# Designing a minibinder for a mycobacterial cellulose binding protein

The target is a cellulose binding domain-containing protein from Mycobacterium.

Target sequence: MISQWNTGFVANYEIANTGSTALDGWKLEFDLPADESVTRAWSSKLSKTGTHYVLTPESYNTTIAPGSSVTVGFQAAQTSTYSAPANCQLNGESCGDGPAPTASVRH

Starting binder: GKLVAVRLDVDDGDFLLEILIDGKVVIVFFFHVEDDGKIYSLASAEELTEDEKEALEKAIELVKEEFEKYGDEISDKEKEYIINFLRKQLN

This is the structural model for those sequences.
């Protein structure tokens, strides 16, 4: 889910475990264009290399039980037209509608 | 029982509201207020579970208490908008 204004936006990612075993540890990665930058993240620890961003768990949401999910979020600044985050990966695999255990990303 | 708490961070028209159950963040709301008074909002989930709704009902009163700590930094219109937004999530 995304809420956008002229100079920035806020976004949520839902990391869902659709598998039958616990997902113990997750790493969510994405790119933003150079005219966008994450200024704050929550429910996760943020790191950045250039235009590449990595979100990792807090102590309370490291393990995701089967059929459960974790929601993380971030605020970003933008200096031009909004572009959605790109190249999403969860634990090194592309995000999307793939089978469990995978992230379910909602804009 | 379960202990409900809230954390509110206000920074120049940006509001991060976290609702915790037993020390774990379970619901997050973000609000951005523009200079013209427009307010943009995002909730961490489109639909809440029964346990989350119960926590949110308790959290609304805690949010009103948190607003008092900020005094005039939060306008009456911003307070009203936020509280109404939270109540709508219970429907």
């Amino acid at each position: 889910m995304i809420s956008q204004w002229n100079t920035g936006f806020v976004a949520n990612y839902e990391i869902a475990n659709t598998g039958s075993t616990a997902l113990d540890g997750w790493k969510l990665e994405f790119d933003l264009p150079a005219d966008e930058s994450v200024t704050r993240a929550w429910s996760s620890k943020l790191s950045k290399t250039g235009t590449h961003y990595v979100l990792t768990p807090e102590s309370y949401n490291t393990t995701i039980a089967p059929g459960s999910s974790v929601t993380v979020g971030f605020q970003a600044a933008q200096t031009s037209t909004y572009s959605a985050p790109a190249n999403c990966q969860l634990n090194g695999e592309s995000c999307g509608d793939g089978p469990a255990p995978t992230a379910s990303v909602r804009h | 029982g379960k202990l409900v708490a809230v954390r509110l961070d206000v920074d120049d028209g940006d509001f991060l509201l976290e609702i915790l159950i037993d020390g774990k963040v379970v619901i997050v709301f973000f609000f951005h207020v523009e200079d013209d008074g427009k307010i943009y909002s995002l909730a961490s989930a489109e639909e809440l579970t029964e346990d989350e709704k119960e926590a949110l009902e308790k959290a609304i009163e805690l949010v009103k208490e948190e607003f008092e700590k900020y005094g005039d930094e939060i306008s009456d219109k911003e307070k009203e908008y936020i509280i109404n937004f939270l109540r709508k999530q219970l429907n």

The structures and binding effects described here may be plausible, but all are computed rather than measured.

## The central aromatic patch and the strand beside it

Variant 1 changes binder V25, which rests on target Y60, and binder F30, which lies against target W5, V10, W42 and Q75. Up, down or flat: how do V25->I and F30->H affect binding?

Prediction: Down, by a lot. No reliable bound arrangement emerges. A polar histidine may suit this largely hydrophobic patch poorly, though the two changes cannot be separated.

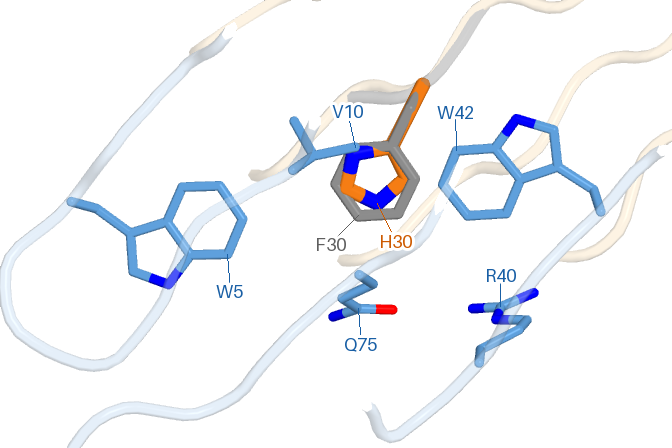
F30->H overlaid on the earlier pose, with the old side chain gray, the new one orange, and target W5, V10, R40, W42 and Q75 blue. In every panel, a dashed line is a polar contact in that particular model; the discussion ignores those that don't recur across predictions.

Binder K24 also touches target Y60, and the backbone of binder S41 hydrogen bonds to target S3. How does binding shift, if at all, in variant 2, with K24->R and S41->P?

Prediction: It shifts sharply downward. The binder cannot be placed with confidence. Proline lacks a backbone NH and may distort the fourth strand, making it a likelier cause than the conservative arginine.

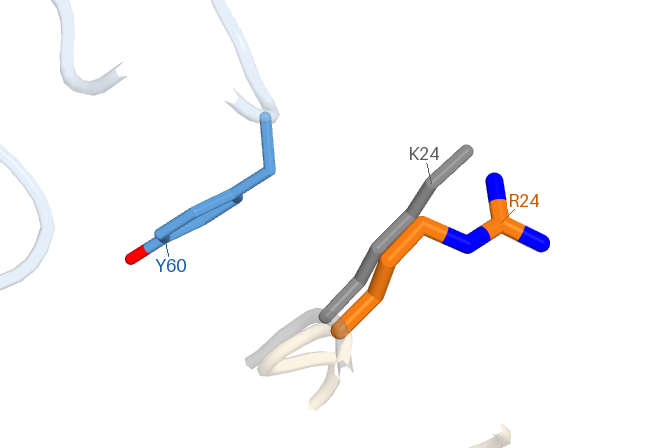
K24->R beside target Y60, overlaid on the earlier pose.

Variant 3 carries A45->L and E46->Q. Binder A45 has no lasting contact with the target, while binder E46 leans on target M1. Is binding better, or not?

Prediction: Better, yes, and this becomes the working design. L45 still has no steady partner, Q46 brushes target S69 and T71, and binder F30 loses target W42. These contacts do not explain the gain.

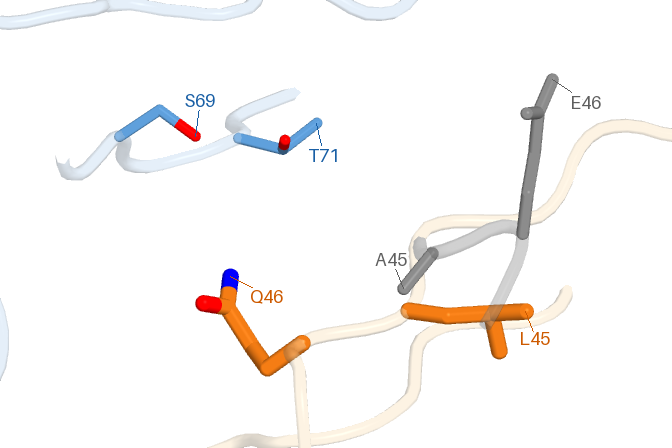
E46->Q and A45->L with target S69 and T71, the old binder overlaid on the new pose.

Variant 4 combines L16->F, H32->F, Y40->W and L42->G. Binder L16 touches target R40 and W42, H32 hydrogen bonds to target W5, Y40 lies on target Q4 and W5, and L42 covers target M1, V10, A11 and N12. What happens to binding?

Prediction: It probably deteriorates greatly. F16 keeps both partners, but F32 and W40 only pack against target W5, and G42 holds nothing. The binder shifts, finding new hydrogen bonds to target W42 and T71 while its F30 leaves target W5 and Q75. Removing the leucine at 42 plausibly leaves a hollow, though any of the changes may contribute.

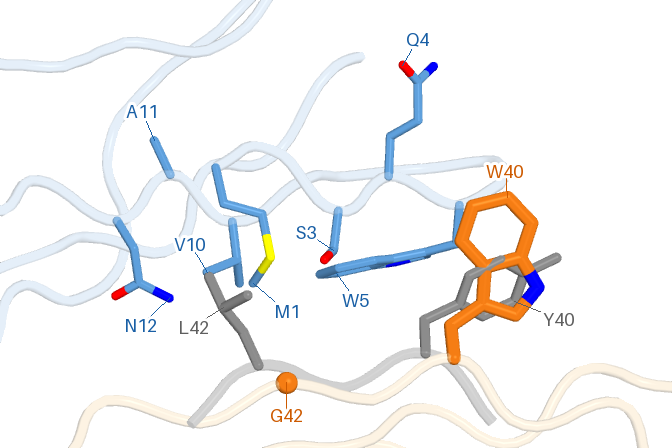
L42->G and Y40->W with target M1, S3, Q4, W5, V10, A11 and N12.

## Around target R40 and W42

Binder E18 grazes target W42, and binder F30 sits on target W5, V10 and Q75. Is variant 5, with E18->R and F30->R, likely to strengthen binding?

Prediction: No, it probably weakens it severely. No convincing complex forms. The variant removes a central ring and adds positive charge near target R40, and either could be costly.

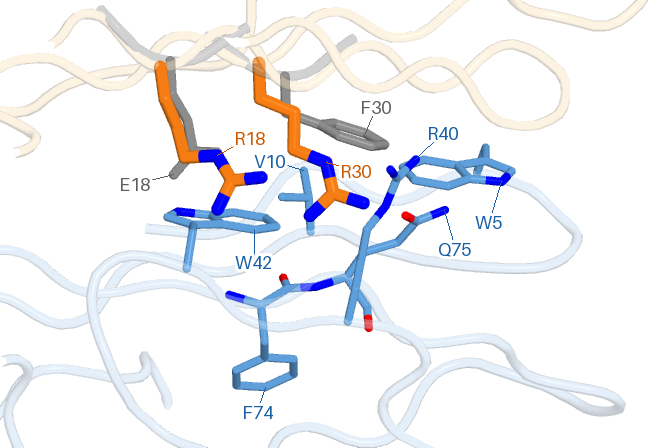
F30->R and E18->R overlaid on the earlier pose, with target W5, V10, R40, W42, F74 and Q75.

Binder D9 forms a salt bridge with target R40, and binder G23, in a loop, just reaches target Y60. Up, down or flat: where does binding go in variant 6, with D9->N and G23->N?

Prediction: Down. N9 keeps a hydrogen bond to target R40, N23 has no steady contact, and binder F30 regains target W42. A neutral amide probably holds arginine less well than a carboxylate does, though the loop glycine may also matter.

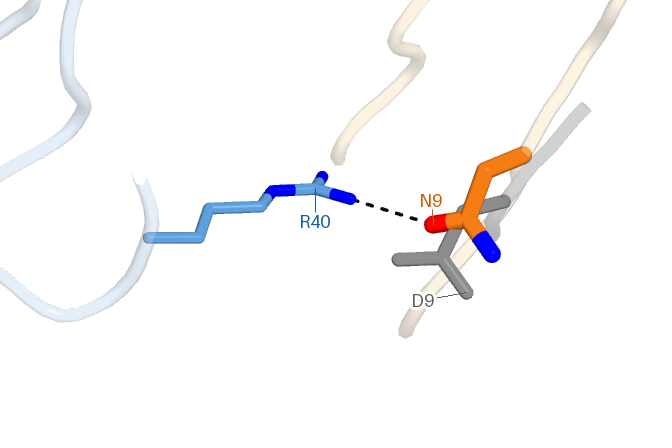
D9->N beside target R40.

Variant 7 makes V28->I and A43->G. Binder V28 rests on target W42, and the backbone of binder A43 hydrogen bonds to target N12. How does binding shift, if at all?

Prediction: It shifts far downward. I28 stays on target W42, but G43 loses the hydrogen bond and only skims target M1 and N12. Binder S44 leaves target T71, while binder F30 and L45 pick up target W42 and M1, respectively. Flexible glycine may loosen the fourth strand.

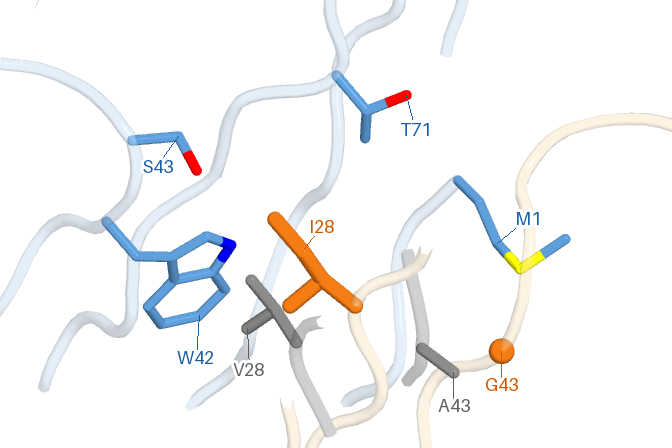
V28->I and A43->G with target M1, W42, S43 and T71.

Variant 8 changes binder D9, the salt bridge partner of target R40, and binder F30, on target W5, V10 and Q75. Is binding better after D9->W and F30->N, or not?

Prediction: No, it is much worse. The binder moves, with W9 against target R40 and N30 against target V10 and W42. The new packing probably cannot replace both a charge pair and a broad aromatic contact.

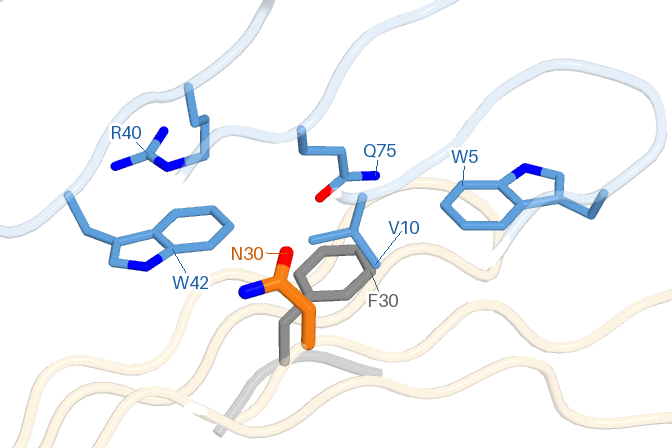
F30->N among target W5, V10, R40, W42 and Q75.

## Target W5, Q75 and Y60

Variant 9 combines D9->A, D14->Y, L16->V and Y40->H. Binder D9 pairs with target R40, D14 hydrogen bonds to target Q75, L16 touches target R40 and W42, and Y40 covers target Q4 and W5. What happens to binding?

Prediction: It probably deteriorates badly. Y14 hydrogen bonds to target W5 and T7 and lies against W5 and Q75. However, A9 hardly reaches target R40, V16 loses target W42, and H40 loses target Q4. The losses from the smaller side chains seem to outweigh anything the tyrosine adds.

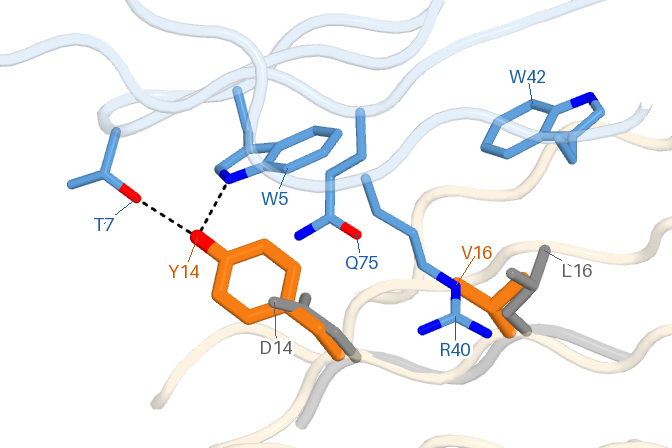
D14->Y and L16->V with target W5, T7, R40, W42 and Q75.

Binder F15 makes glancing contact with target R40, and binder Y40 lies on target Q4 and W5. Is variant 10, with F15->L and Y40->F, likely to strengthen binding?

Prediction: No, it probably weakens it. F40 keeps the same partners, L15 has no steady one, and binder F30 gains target W42. The contacts give no clear reason; the tyrosine hydroxyl may matter, or F15 may support the binder's fold.

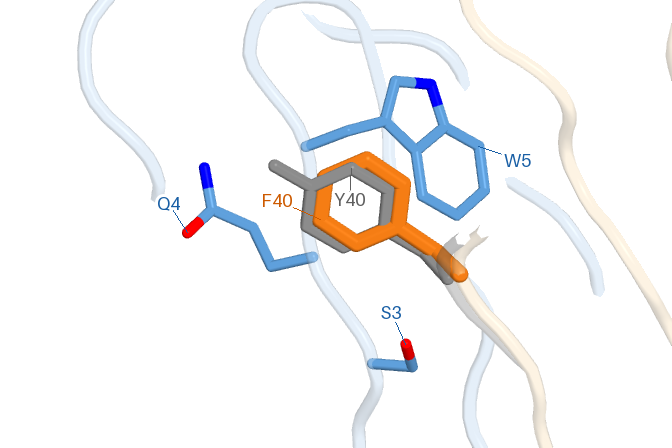
Y40->F beside target S3, Q4 and W5.

Binder D14 hydrogen bonds to target Q75, and binder S44 touches target T71. Up, down or flat: how does variant 11, with D14->S and S44->N, affect binding?

Prediction: Flat, or nearly so, and the changes are not kept. Both new residues preserve the old contacts, and binder F30 gains target W42. A neutral hydroxyl apparently serves target Q75 about as well as an acid.

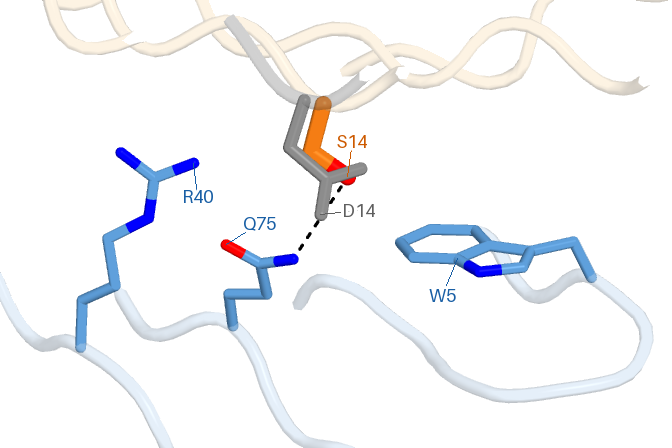
D14->S with target W5, R40 and Q75.

Variant 12 carries D14->T, V25->P, A43->V and Y70->N. Binder D14 hydrogen bonds to target Q75, V25 touches target Y60, and the A43 backbone bonds to target N12, while Y70, in the binder's helix, has no steady target contact. How does binding shift, if at all?

Prediction: It shifts upward, and all four changes enter the working design. P25 and V43 keep the old contacts, T14 only brushes target Q75, and N70 stays off the interface. Binder S44 trades target T71 for a hydrogen bond to target N12, while binder Q46 settles against T71 and bonds to its backbone. Valine favors strands and may steady this segment, and proline often sits well on aromatic rings, but no single change can be credited.

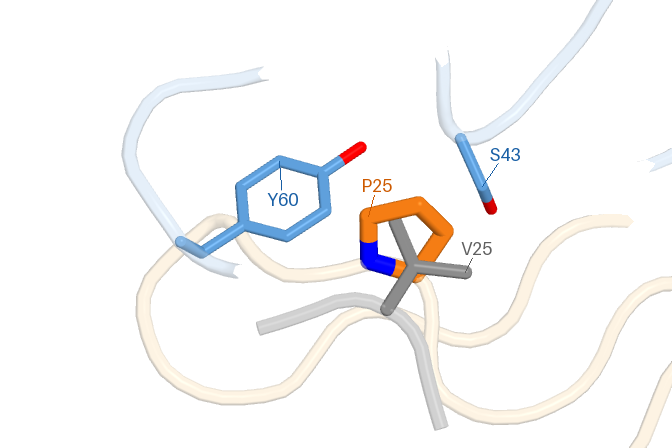
V25->P with target S43 and Y60.

## The central patch and the loop facing target S68 and S69

Binder L16 lies against target R40 and W42, and binder E34 against target W5. Is binding better in variant 13, after L16->K and E34->L, or not?

Prediction: No, it is far worse. The model finds no dependable placement. Lysine beside target R40 may be repelled, although the change at 34 could share the blame.

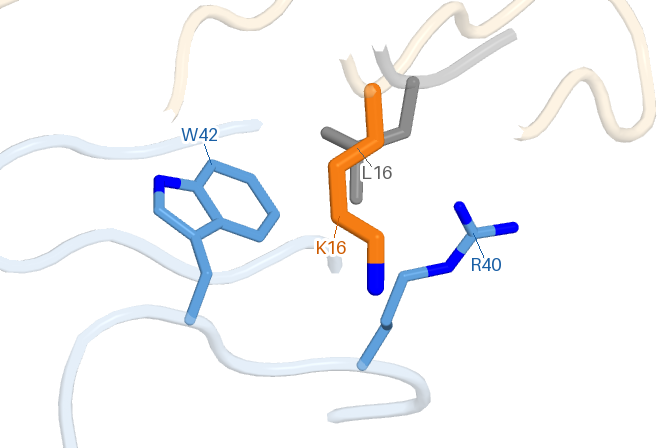
L16->K overlaid on the earlier pose, with target R40 and W42.

Binder Y40 covers target Q4 and W5, while binder E47 hydrogen bonds to target S68 and S69 and rests on S68. What happens to binding when variant 14 carries Y40->V and E47->F?

Prediction: It probably deteriorates. V40 touches target S3 and W5 but not Q4, F47 finds no stable partner, and binder S44 loses its bond to target N12. Valine may cover the site less well than a ring, with the bulky loop residue offering nothing in return.

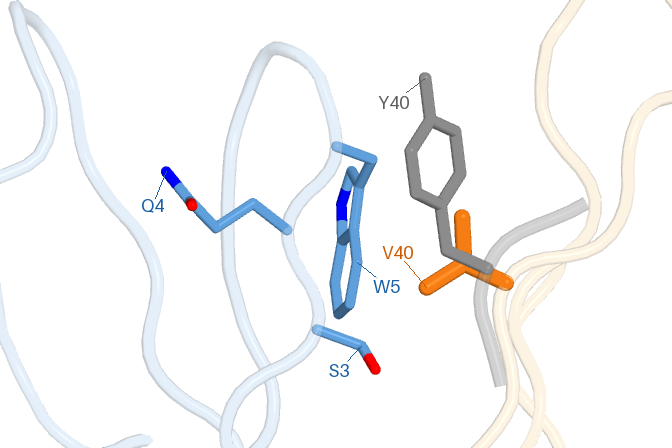
Y40->V beside target S3, Q4 and W5.

Variant 15 changes binder F30, on target W5, V10 and Q75, and binder E47, bonded to target S68 and S69. Are F30->L and E47->W likely to strengthen binding?

Prediction: No, they probably weaken it greatly. L30 touches target V10, W42 and Q75 but misses W5. W47 makes no lasting contact, and binder S44 again loses its bond to target N12. Hydrophobicity alone may be insufficient at 30, though its effect is not isolated.

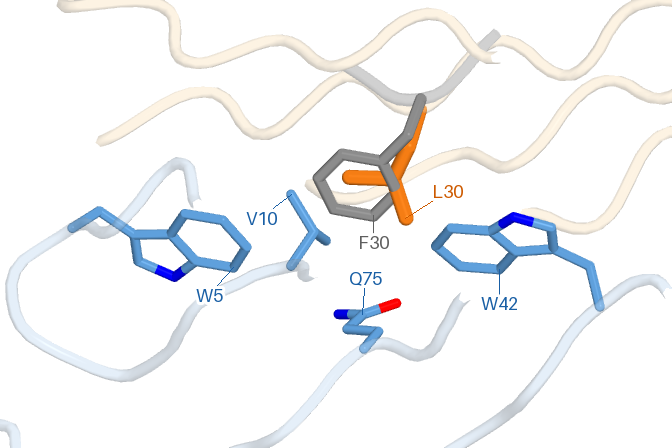
F30->L among target W5, V10, W42 and Q75.

Binder E18 lightly touches target W42, as binder L45 does target T71. Up, down or flat: how does variant 16, with E18->V and L45->Q, affect binding?

Prediction: Down, steeply, with no trustworthy bound structure. Such faint contacts do not explain the drop; these strand residues may help maintain the binder's own shape.

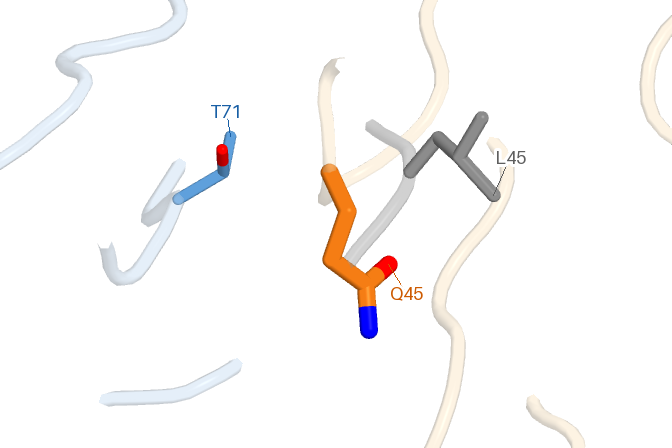
L45->Q near target T71, overlaid on the earlier pose.

Binder L16 meets target R40 and W42, and binder L42 covers target M1, V10, A11 and N12. How does binding shift, if at all, in variant 17, with L16->W and L42->I?

Prediction: It shifts strongly downward. W16 keeps only target R40, while I42 retains its partners and, like binder S44, reaches target W42. Binder H32 and S44 lose their hydrogen bonds to target W5 and N12, and binder Q46 stops packing against target T71. The altered shapes probably disturb the fit of their neighbors.

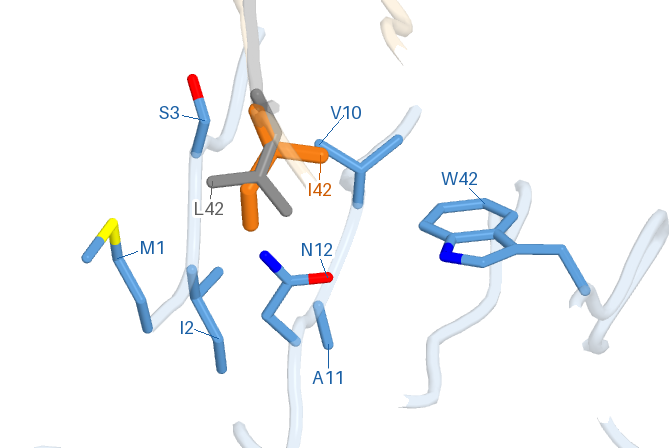
L42->I with target M1, I2, S3, V10, A11, N12 and W42.

Binder E47 hydrogen bonds to target S68 and S69, whereas binder S75, in another loop, has no steady target contact. Is variant 18, with E47->P and S75->D, likely to strengthen binding?

Prediction: Yes, likely, and both changes are kept. P47 rests on target S69, and D75 remains off the interface. Binder L42 gains target S3, and binder S44 returns to target T71, giving up its bond to N12. That bond and those of E47 thus appear dispensable. Proline may hold the loop in a useful shape, though D75 could contribute indirectly.

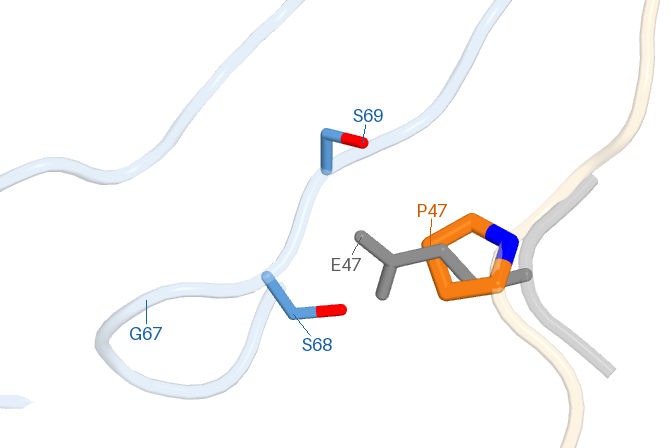
E47->P beside target G67, S68 and S69.

## The whole interface

Variant 18 is the best design overall and is predicted to bind far better than the start. It carries D14->T, V25->P, A43->V, A45->L, E46->Q, E47->P, Y70->N and S75->D.

Final binder: GKLVAVRLDVDDGTFLLEILIDGKPVIVFFFHVEDDGKIYSLVSLQPLTEDEKEALEKAIELVKEEFEKNGDEIDDKEKEYIINFLRKQLN

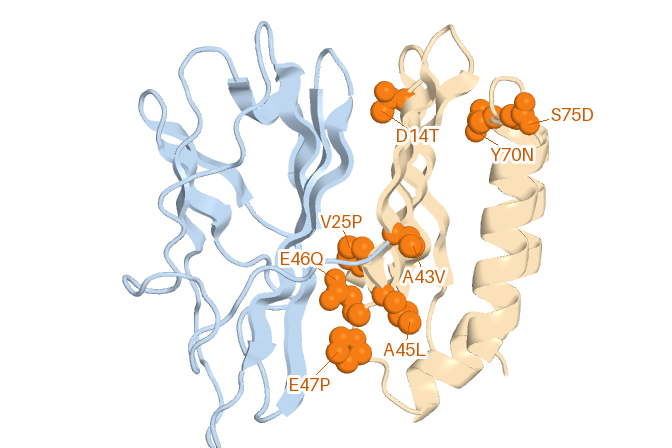
The final complex, with the target pale blue, the binder pale orange and side chains that differ from the start as orange spheres.

Every variant contains several changes, so preferences at single positions are inferences. At the center, the predictions favor closely fitted hydrophobic side chains: binder F30 on target W5, V10, W42 and Q75, L16 and V28 on target W42, and L42 across target M1, S3 and V10 to N12. Around them they favor an acid at binder 9 for target R40, histidine at 32 to hydrogen bond with target W5, and tyrosine at 40 over target Q4 and W5.

Toward the edges, the predictions favor a strand-forming residue at binder 43, its backbone bonded to target N12, glutamine at 46 by target T71, and prolines at 25 and 47 against target Y60 and S69. Small polar residues appear sufficient at binder 14 and 44.

The predictions argue against replacing binder F30, resizing L16, adding positive charge near target R40, or placing proline at binder 41, glycine at 42 or 43, or a large aromatic at 47. They also favor leaving binder E18 and L45 in place, however little these touch the target.